# Mutating an antibody Fv against an XRE-family regulator

The target is a Hyphomicrobiales transcriptional regulator with an XRE-family HTH domain.

Target sequence: MKSLKDWREGKGWNTQRLAEELGLDERSGAGTVWRWETGRSRPDADVVAKIAEITGGAVTAHDMHLTRLAFLQVKSPSAGVAA

Starting Fv, numbered sequentially along each chain: VH: QVQLPESGPRLVKPSETLSLTCSVSGESINSGSEDWTWIRQHPGKGLEWIGNIAYDEDADYSPSLKTRLTISIDTSKNQFYLRLNSATAADTAVYYCARSKFRASDDGYEGPAMDVWGQGTTVTVSS VL: DIVMTQSPLSLPVTPGEPASISCRSSQSSLDSNANRMRDWYLQKPGQSPQLLIYLVKERFSGVPDRFSGSGSGTYFTLKISRVEAEDVGVYYCMQDGLFQITFGQGTKVEIK

Folding the sequences together gives this model.
């Protein structure tokens, strides 16, 4: 398993560079990447597909899913999901 | 430019709910680059972070307030809200809303910074 | 639980002279991603706070170059190379932890 953050850092890229490669808006793109990499937000299916393409398959939909799950577990380990 | 006026009742009775609205103008609140933040300042004291919320409802709350605190967001109205239940005189303060915008640097630091602040609104909790 | 401790809490200055404010965070709150953000805010008398320095050393737009930030680990410093009368107010350091934000107690800078 490889996280998007680890892949990006291995390329020597900052979050703004990955945002540019993903075609994200210059104003908000780096912050959006940061939220996806930390699992605070999950990307839509088309973004997940583009991440897999840009990373040559190194970061898959399953990897992005696991990043999101890990965040949710840390944020609410004992309370469970309120919604 | 971006402005963040705070609004809501200025007087709240003990045990009632303190409720405030931050109305965002000059940009859409529906963006992944920003967190929307509540801060307060007790009379003659320093700044105290209350909590923040993102467009997708991801929220963080101050541990000292968490049991009484709800922050919510309505992207269609371009507003976010503060509800603090069971108010006491200790909740008397100036309440600010702020925009936290994501920043990154070449040396690996990254995270939001509160680059736009509202003018603040004073809320008094008193009989 | 992050605790941010500023020193000094009161700083009378003479215009034209340098000033320095330090901020320390508790070591129990450190982690490589969430505890790297160190901001400095200024609240001038009667005003809302304003951002001066973000990400340890980056000056916010419009902030004069007499302000500089530095630090690493748990120790951070704001320096004013030549204090001006307009620099009076209360300075706050801030750290963004994983799920919480913490301000220092504030340093009141005033002309002596």

All structures and outcomes here are computed predictions, untested by experiment.

## VL Leu98Tyr

Problem: VL Leu98 hydrogen bonds through its backbone to target Arg40. What does tyrosine do here?

Solution: The mutation is predicted to be neutral and is not kept. Tyrosine only grazes Arg40, suggesting that the lost hydrogen bond contributes little.

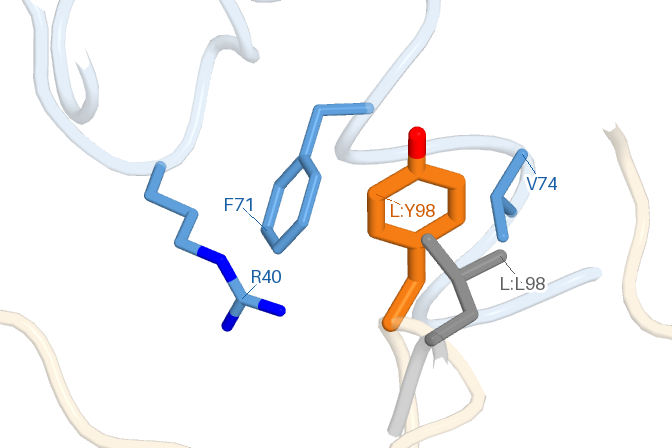
VL Leu98Tyr beside target Arg40, Phe71 and Val74, with the old side chain gray, the new one orange and target residues blue. The close-ups each come from a single predicted structure, whose polar contacts are dashed; the text counts only contacts that most of the models share.

## VH Asp106Glu

Problem: VH Asp106, in CDR-H3, has no lasting target contact. Does a longer acid change anything?

Solution: The prediction is neutral, so aspartate stays. Glutamate finds no steady partner either. Elsewhere, VH Asp58 loses its salt bridge to target Arg40 without evident cost.

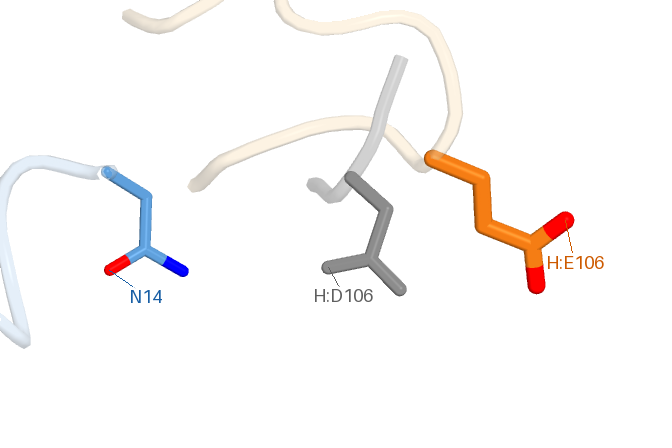
VH Asp106Glu near target Asn14.

## VH Asp106Ala

Problem: What if the same unpaired aspartate becomes alanine?

Solution: This too is predicted to be neutral and is set aside. Alanine also stays clear of the target, so charge here probably matters little.

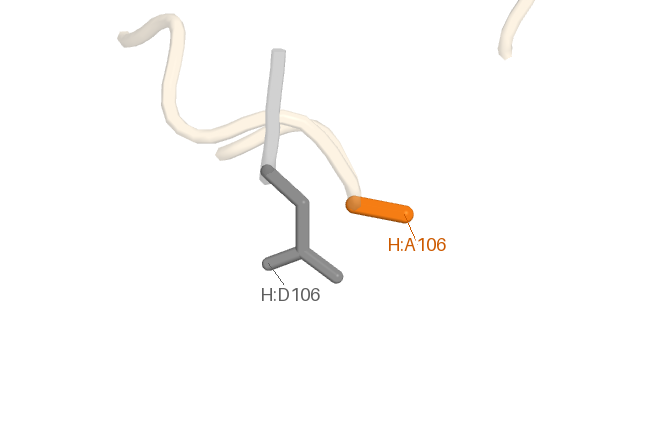
VH Asp106Ala, with the old binder overlaid on the new pose and no target residue close enough to draw.

## VH Asp35Thr/Asp60Asn

Problem: VH Asp35 forms a salt bridge with target Arg35, as VH Asp60 does with target Arg40 and Lys75. How do uncharged threonine and asparagine compare?

Solution: Together they are predicted to be deleterious. Thr35 hydrogen bonds to Arg35 and Asn60 to Lys75. VH Asp56 and Asp58 lose salt bridges too, although Asp58 gains one with target Arg68. Weaker charge pairing may be responsible, but neither mutation can be blamed alone.

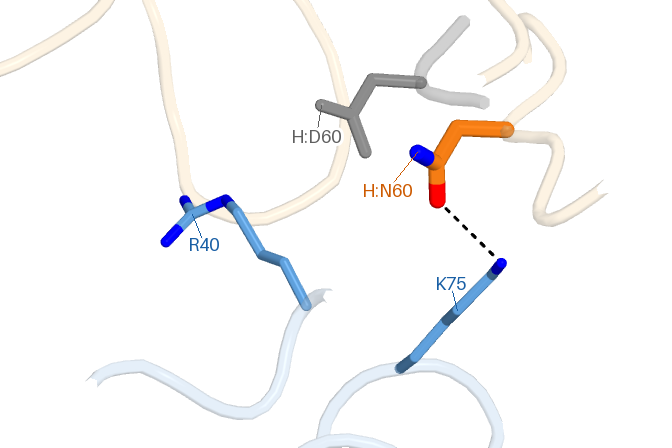
VH Asp60Asn with target Arg40 and Lys75.

## VH Ser31Asn/Phe102Met

Problem: VH Ser31 brushes target Arg27 and Ser28, while VH Phe102 rests against target Thr15, Ala30, Gly31 and Trp34. What happens with asparagine and methionine in their places?

Solution: A deleterious effect is predicted. Asn31 brushes only Ser28, Met102 retains Gly31 and Trp34, and salt bridges from VH Glu27 to target Arg27 and VH Asp58 to target Arg40 disappear. Losing the ring's broad surface is a plausible cause, though this candidate does not isolate it.

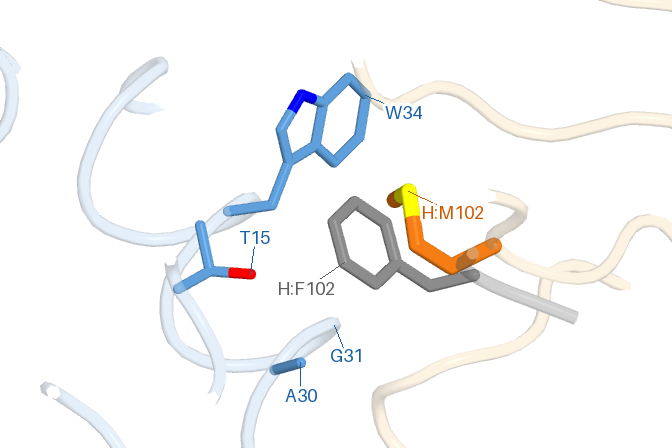
VH Phe102Met with target Thr15, Ala30, Gly31 and Trp34.

## VH Ser33Gly

Problem: VH Ser33, in CDR-H1, sits against target Ser28. What does removing its side chain do?

Solution: The mutation is predicted to be beneficial, making this the best design so far. Glycine lightly touches target Ser28, Gly31 and Thr32, perhaps letting the loop settle more comfortably against the start of that helix.

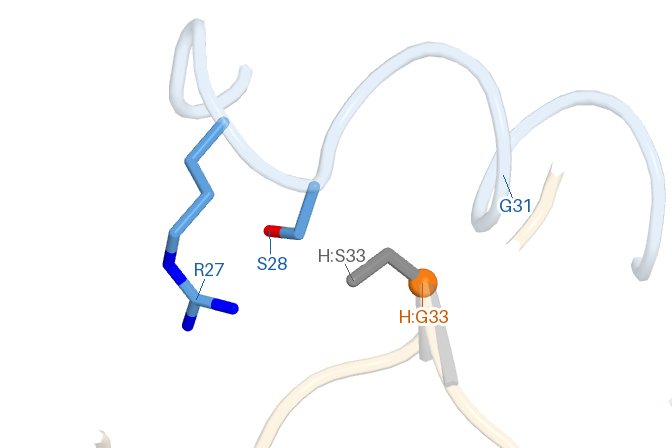
VH Ser33Gly with target Arg27, Ser28 and Gly31.

## VL Phe99Leu

Problem: VL Phe99, in CDR-L3, lies against target Phe71, Val74 and Lys75. How does leucine fare?

Solution: The swap is predicted to be neutral, and phenylalanine stays. Leucine covers the same residues, so this patch seems to accept a hydrophobic side chain with or without a ring.

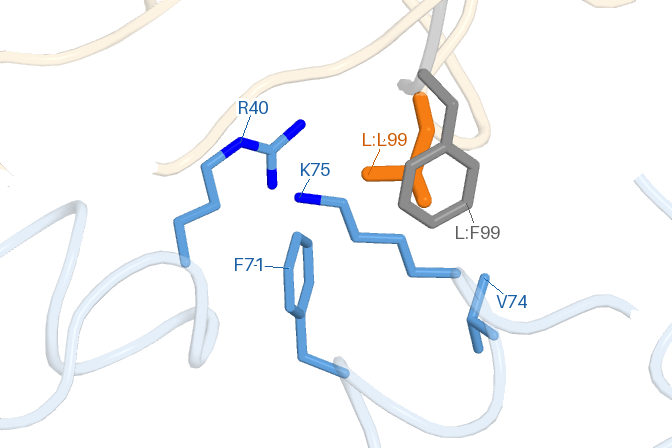
VL Phe99Leu with target Arg40, Phe71, Val74 and Lys75.

## VH Asp56Tyr

Problem: VH Asp56, in CDR-H2, pairs with the charge of target Arg35 and hydrogen bonds to target Ser41. Does tyrosine suit this spot?

Solution: It is predicted to be deleterious. Tyrosine leans on Ser41 without either polar interaction. Salt bridges from VH Glu27 and Glu34 to target Arg27, and from VH Asp58 to Arg35, also vanish, suggesting that the ring unsettles the wider polar interface.

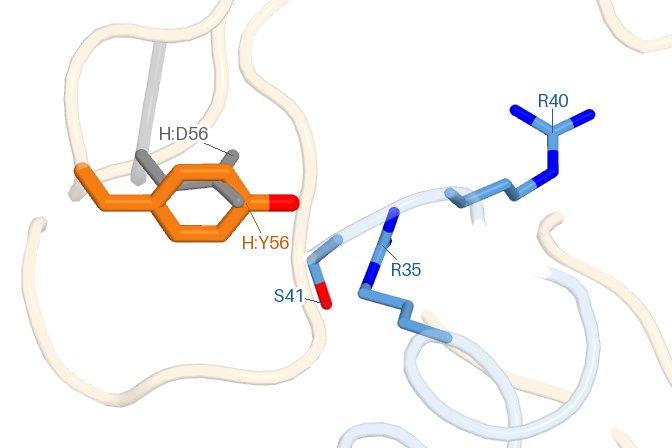
VH Asp56Tyr with target Arg35, Arg40 and Ser41.

## VH Asp35Asn

Problem: VH Asp35 still forms its salt bridge with target Arg35. What if it becomes asparagine?

Solution: The predicted effect is beneficial, and the mutation joins VH Gly33 in the best design so far. A hydrogen bond replaces the salt bridge. That alone does not explain the gain, though an amide may be cheaper to bury than a charge.

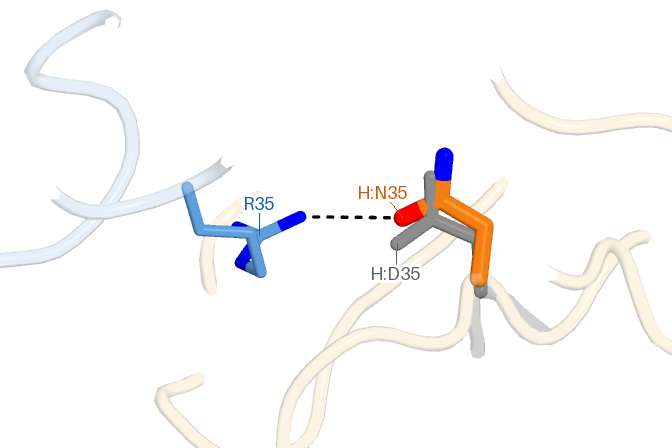
VH Asp35Asn with target Arg35.

## VH Gly33Asn/Pro112Phe

Problem: VH Gly33 skims target Ser28, Gly31, Thr32 and Arg35, and VH Pro112 rests on target Trp34. What do asparagine and phenylalanine bring?

Solution: The pair is predicted to be beneficial, and both are carried forward. Asn33 contacts Ser28 and hydrogen bonds to the backbone of target Arg27 and Gly31, while Phe112 lies against Trp34. Arg35 trades salt bridges with VH Asp56 and Asp58 for hydrogen bonds to the backbone of VH Gly32 and Glu34. The new bonds, the aromatic contact or both could account for the gain.

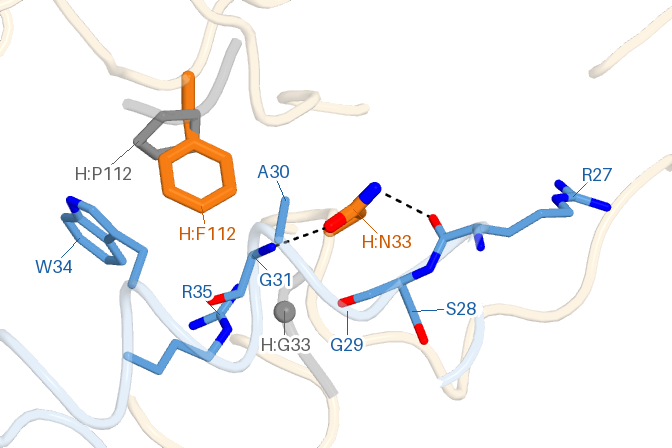
VH Gly33Asn/Pro112Phe with target Arg27 through Gly31, Trp34 and Arg35.

## VH Ala54Phe

Problem: VH Ala54 only just reaches target Arg35. How does a large ring behave here?

Solution: Phenylalanine is predicted to be deleterious. It presses against target Arg35 and Arg40, and Arg35 returns to VH Asp56 and Asp58, abandoning VH Gly32, Glu34 and Asn35. Those CDR-H1 hydrogen bonds appear more valuable than their replacements.

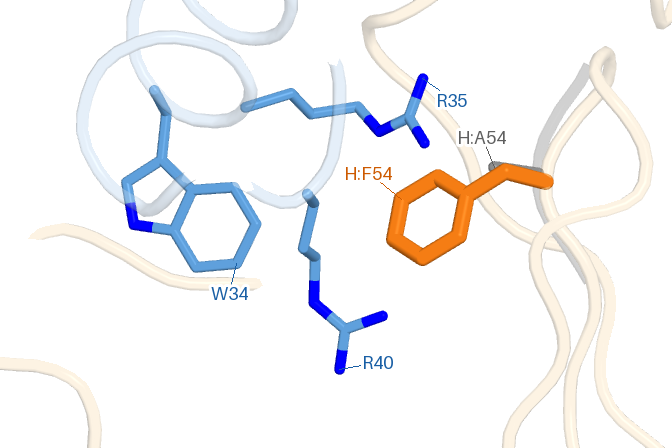
VH Ala54Phe with target Trp34, Arg35 and Arg40.

## VH Asn33Tyr/Asp58Gln

Problem: VH Asn33 touches target Ser28 and bonds to the neighbouring backbone, while VH Asp58 forms salt bridges with target Arg40 and Lys75. What follows from substituting tyrosine and glutamine?

Solution: This combination is predicted to be strongly deleterious. The modelled complex is too uncertain to read contacts from, so the cause remains unresolved.

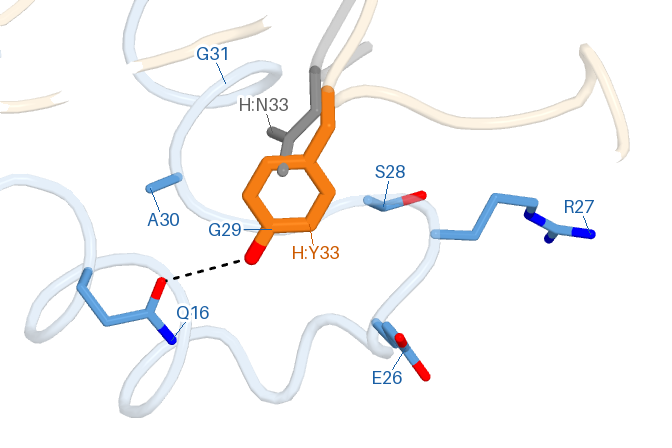
VH Asn33Tyr with target Gln16 and Glu26 through Gly31.

## VH Phe102Leu

Problem: VH Phe102 now contacts target Ala30, Gly31 and Trp34. How does leucine compare?

Solution: The prediction is deleterious. Leucine keeps Ala30 and Trp34 but misses Gly31. A flat ring probably covers the helix surface exposed at that glycine better.

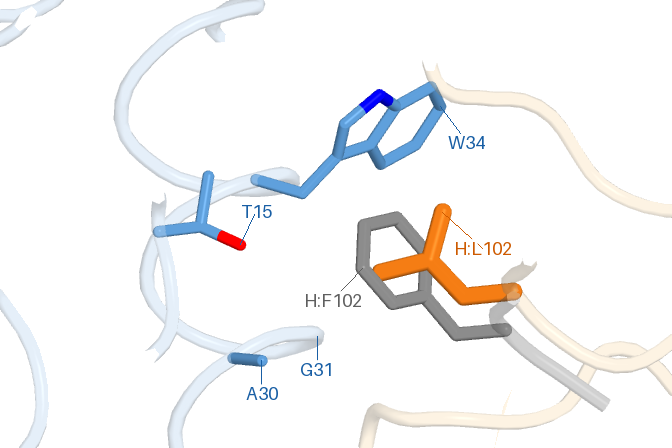
VH Phe102Leu with target Thr15, Ala30, Gly31 and Trp34.

## VH Tyr55Trp

Problem: VH Tyr55 makes glancing contact with target Arg35. What does tryptophan change?

Solution: This mutation is predicted to be deleterious. Tryptophan meets Arg35 more fully, so the contacts offer no clear explanation.

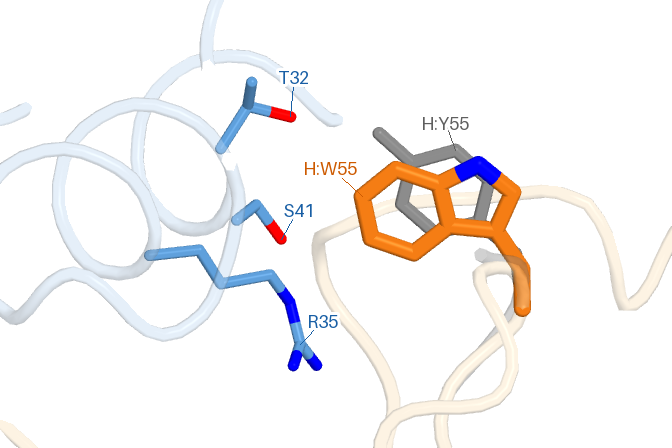
VH Tyr55Trp with target Thr32, Arg35 and Ser41.

## VH Asn33Arg

Problem: VH Asn33 sits on target Ser28 and bonds to the backbone of target Arg27 and Gly31. What about arginine?

Solution: The effect is predicted to be deleterious. Arginine contacts Ser28 and Gly31 and hydrogen bonds to target Thr32, but gives up the backbone bonds. Target Arg35 again leaves CDR-H1 for VH Asp56 and Asp58, possibly displaced by the added bulk and positive charge.

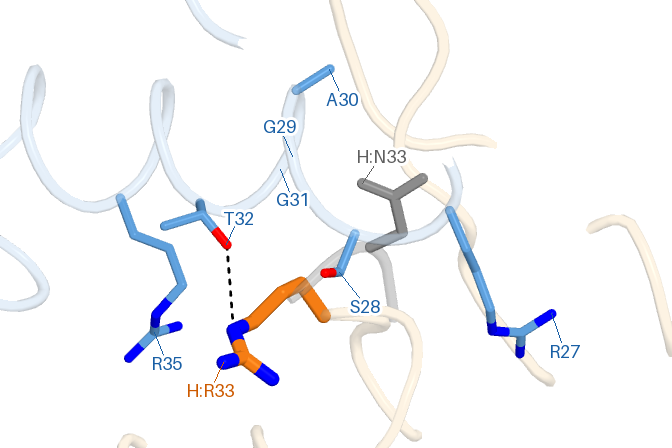
VH Asn33Arg with target Arg27 through Thr32 and Arg35.

## The final design and what the predictions favor

The best design overall carries VH Ser33Asn/Asp35Asn/Pro112Phe. It is predicted to be far better than the start, with moderate confidence in its modelled interface.

Final sequence: VH: QVQLPESGPRLVKPSETLSLTCSVSGESINSGNENWTWIRQHPGKGLEWIGNIAYDEDADYSPSLKTRLTISIDTSKNQFYLRLNSATAADTAVYYCARSKFRASDDGYEGFAMDVWGQGTTVTVSS VL: DIVMTQSPLSLPVTPGEPASISCRSSQSSLDSNANRMRDWYLQKPGQSPQLLIYLVKERFSGVPDRFSGSGSGTYFTLKISRVEAEDVGVYYCMQDGLFQITFGQGTKVEIK

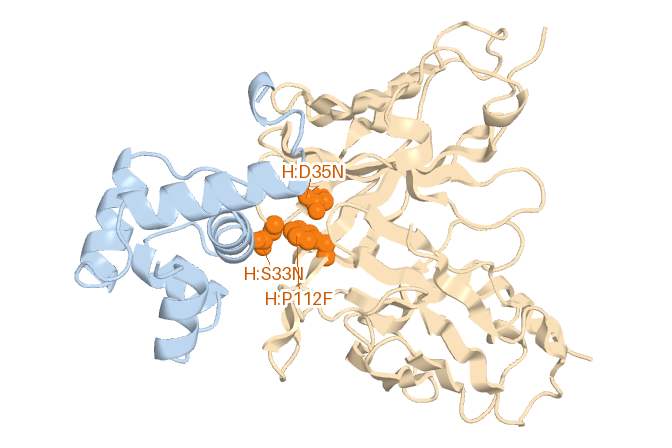
The final complex, with the target pale blue, the binder pale orange and side chains that differ from the start as orange spheres.

Around target Arg27, Gly31 and Arg35, the predictions favor compact, uncharged hydrogen bonding: asparagines at VH 33 and 35, supported by the CDR-H1 backbone. Acids remain nearby, with VH Glu27 facing target Arg27, VH Asp56 facing target Ser41, and VH Asp58 and Asp60 facing target Arg40 and Lys75.

Against target Trp34, they favor phenylalanine at VH 102 and possibly VH 112, whose contribution is not separated from that of VH Asn33. Phenylalanine or leucine at VL 99 suits target Phe71 and Val74.

The predictions argue against bulkier residues at VH 33 and 54 through 56, removing the ring at VH 102, and changes that draw target Arg35 away from CDR-H1, even when they add salt bridges.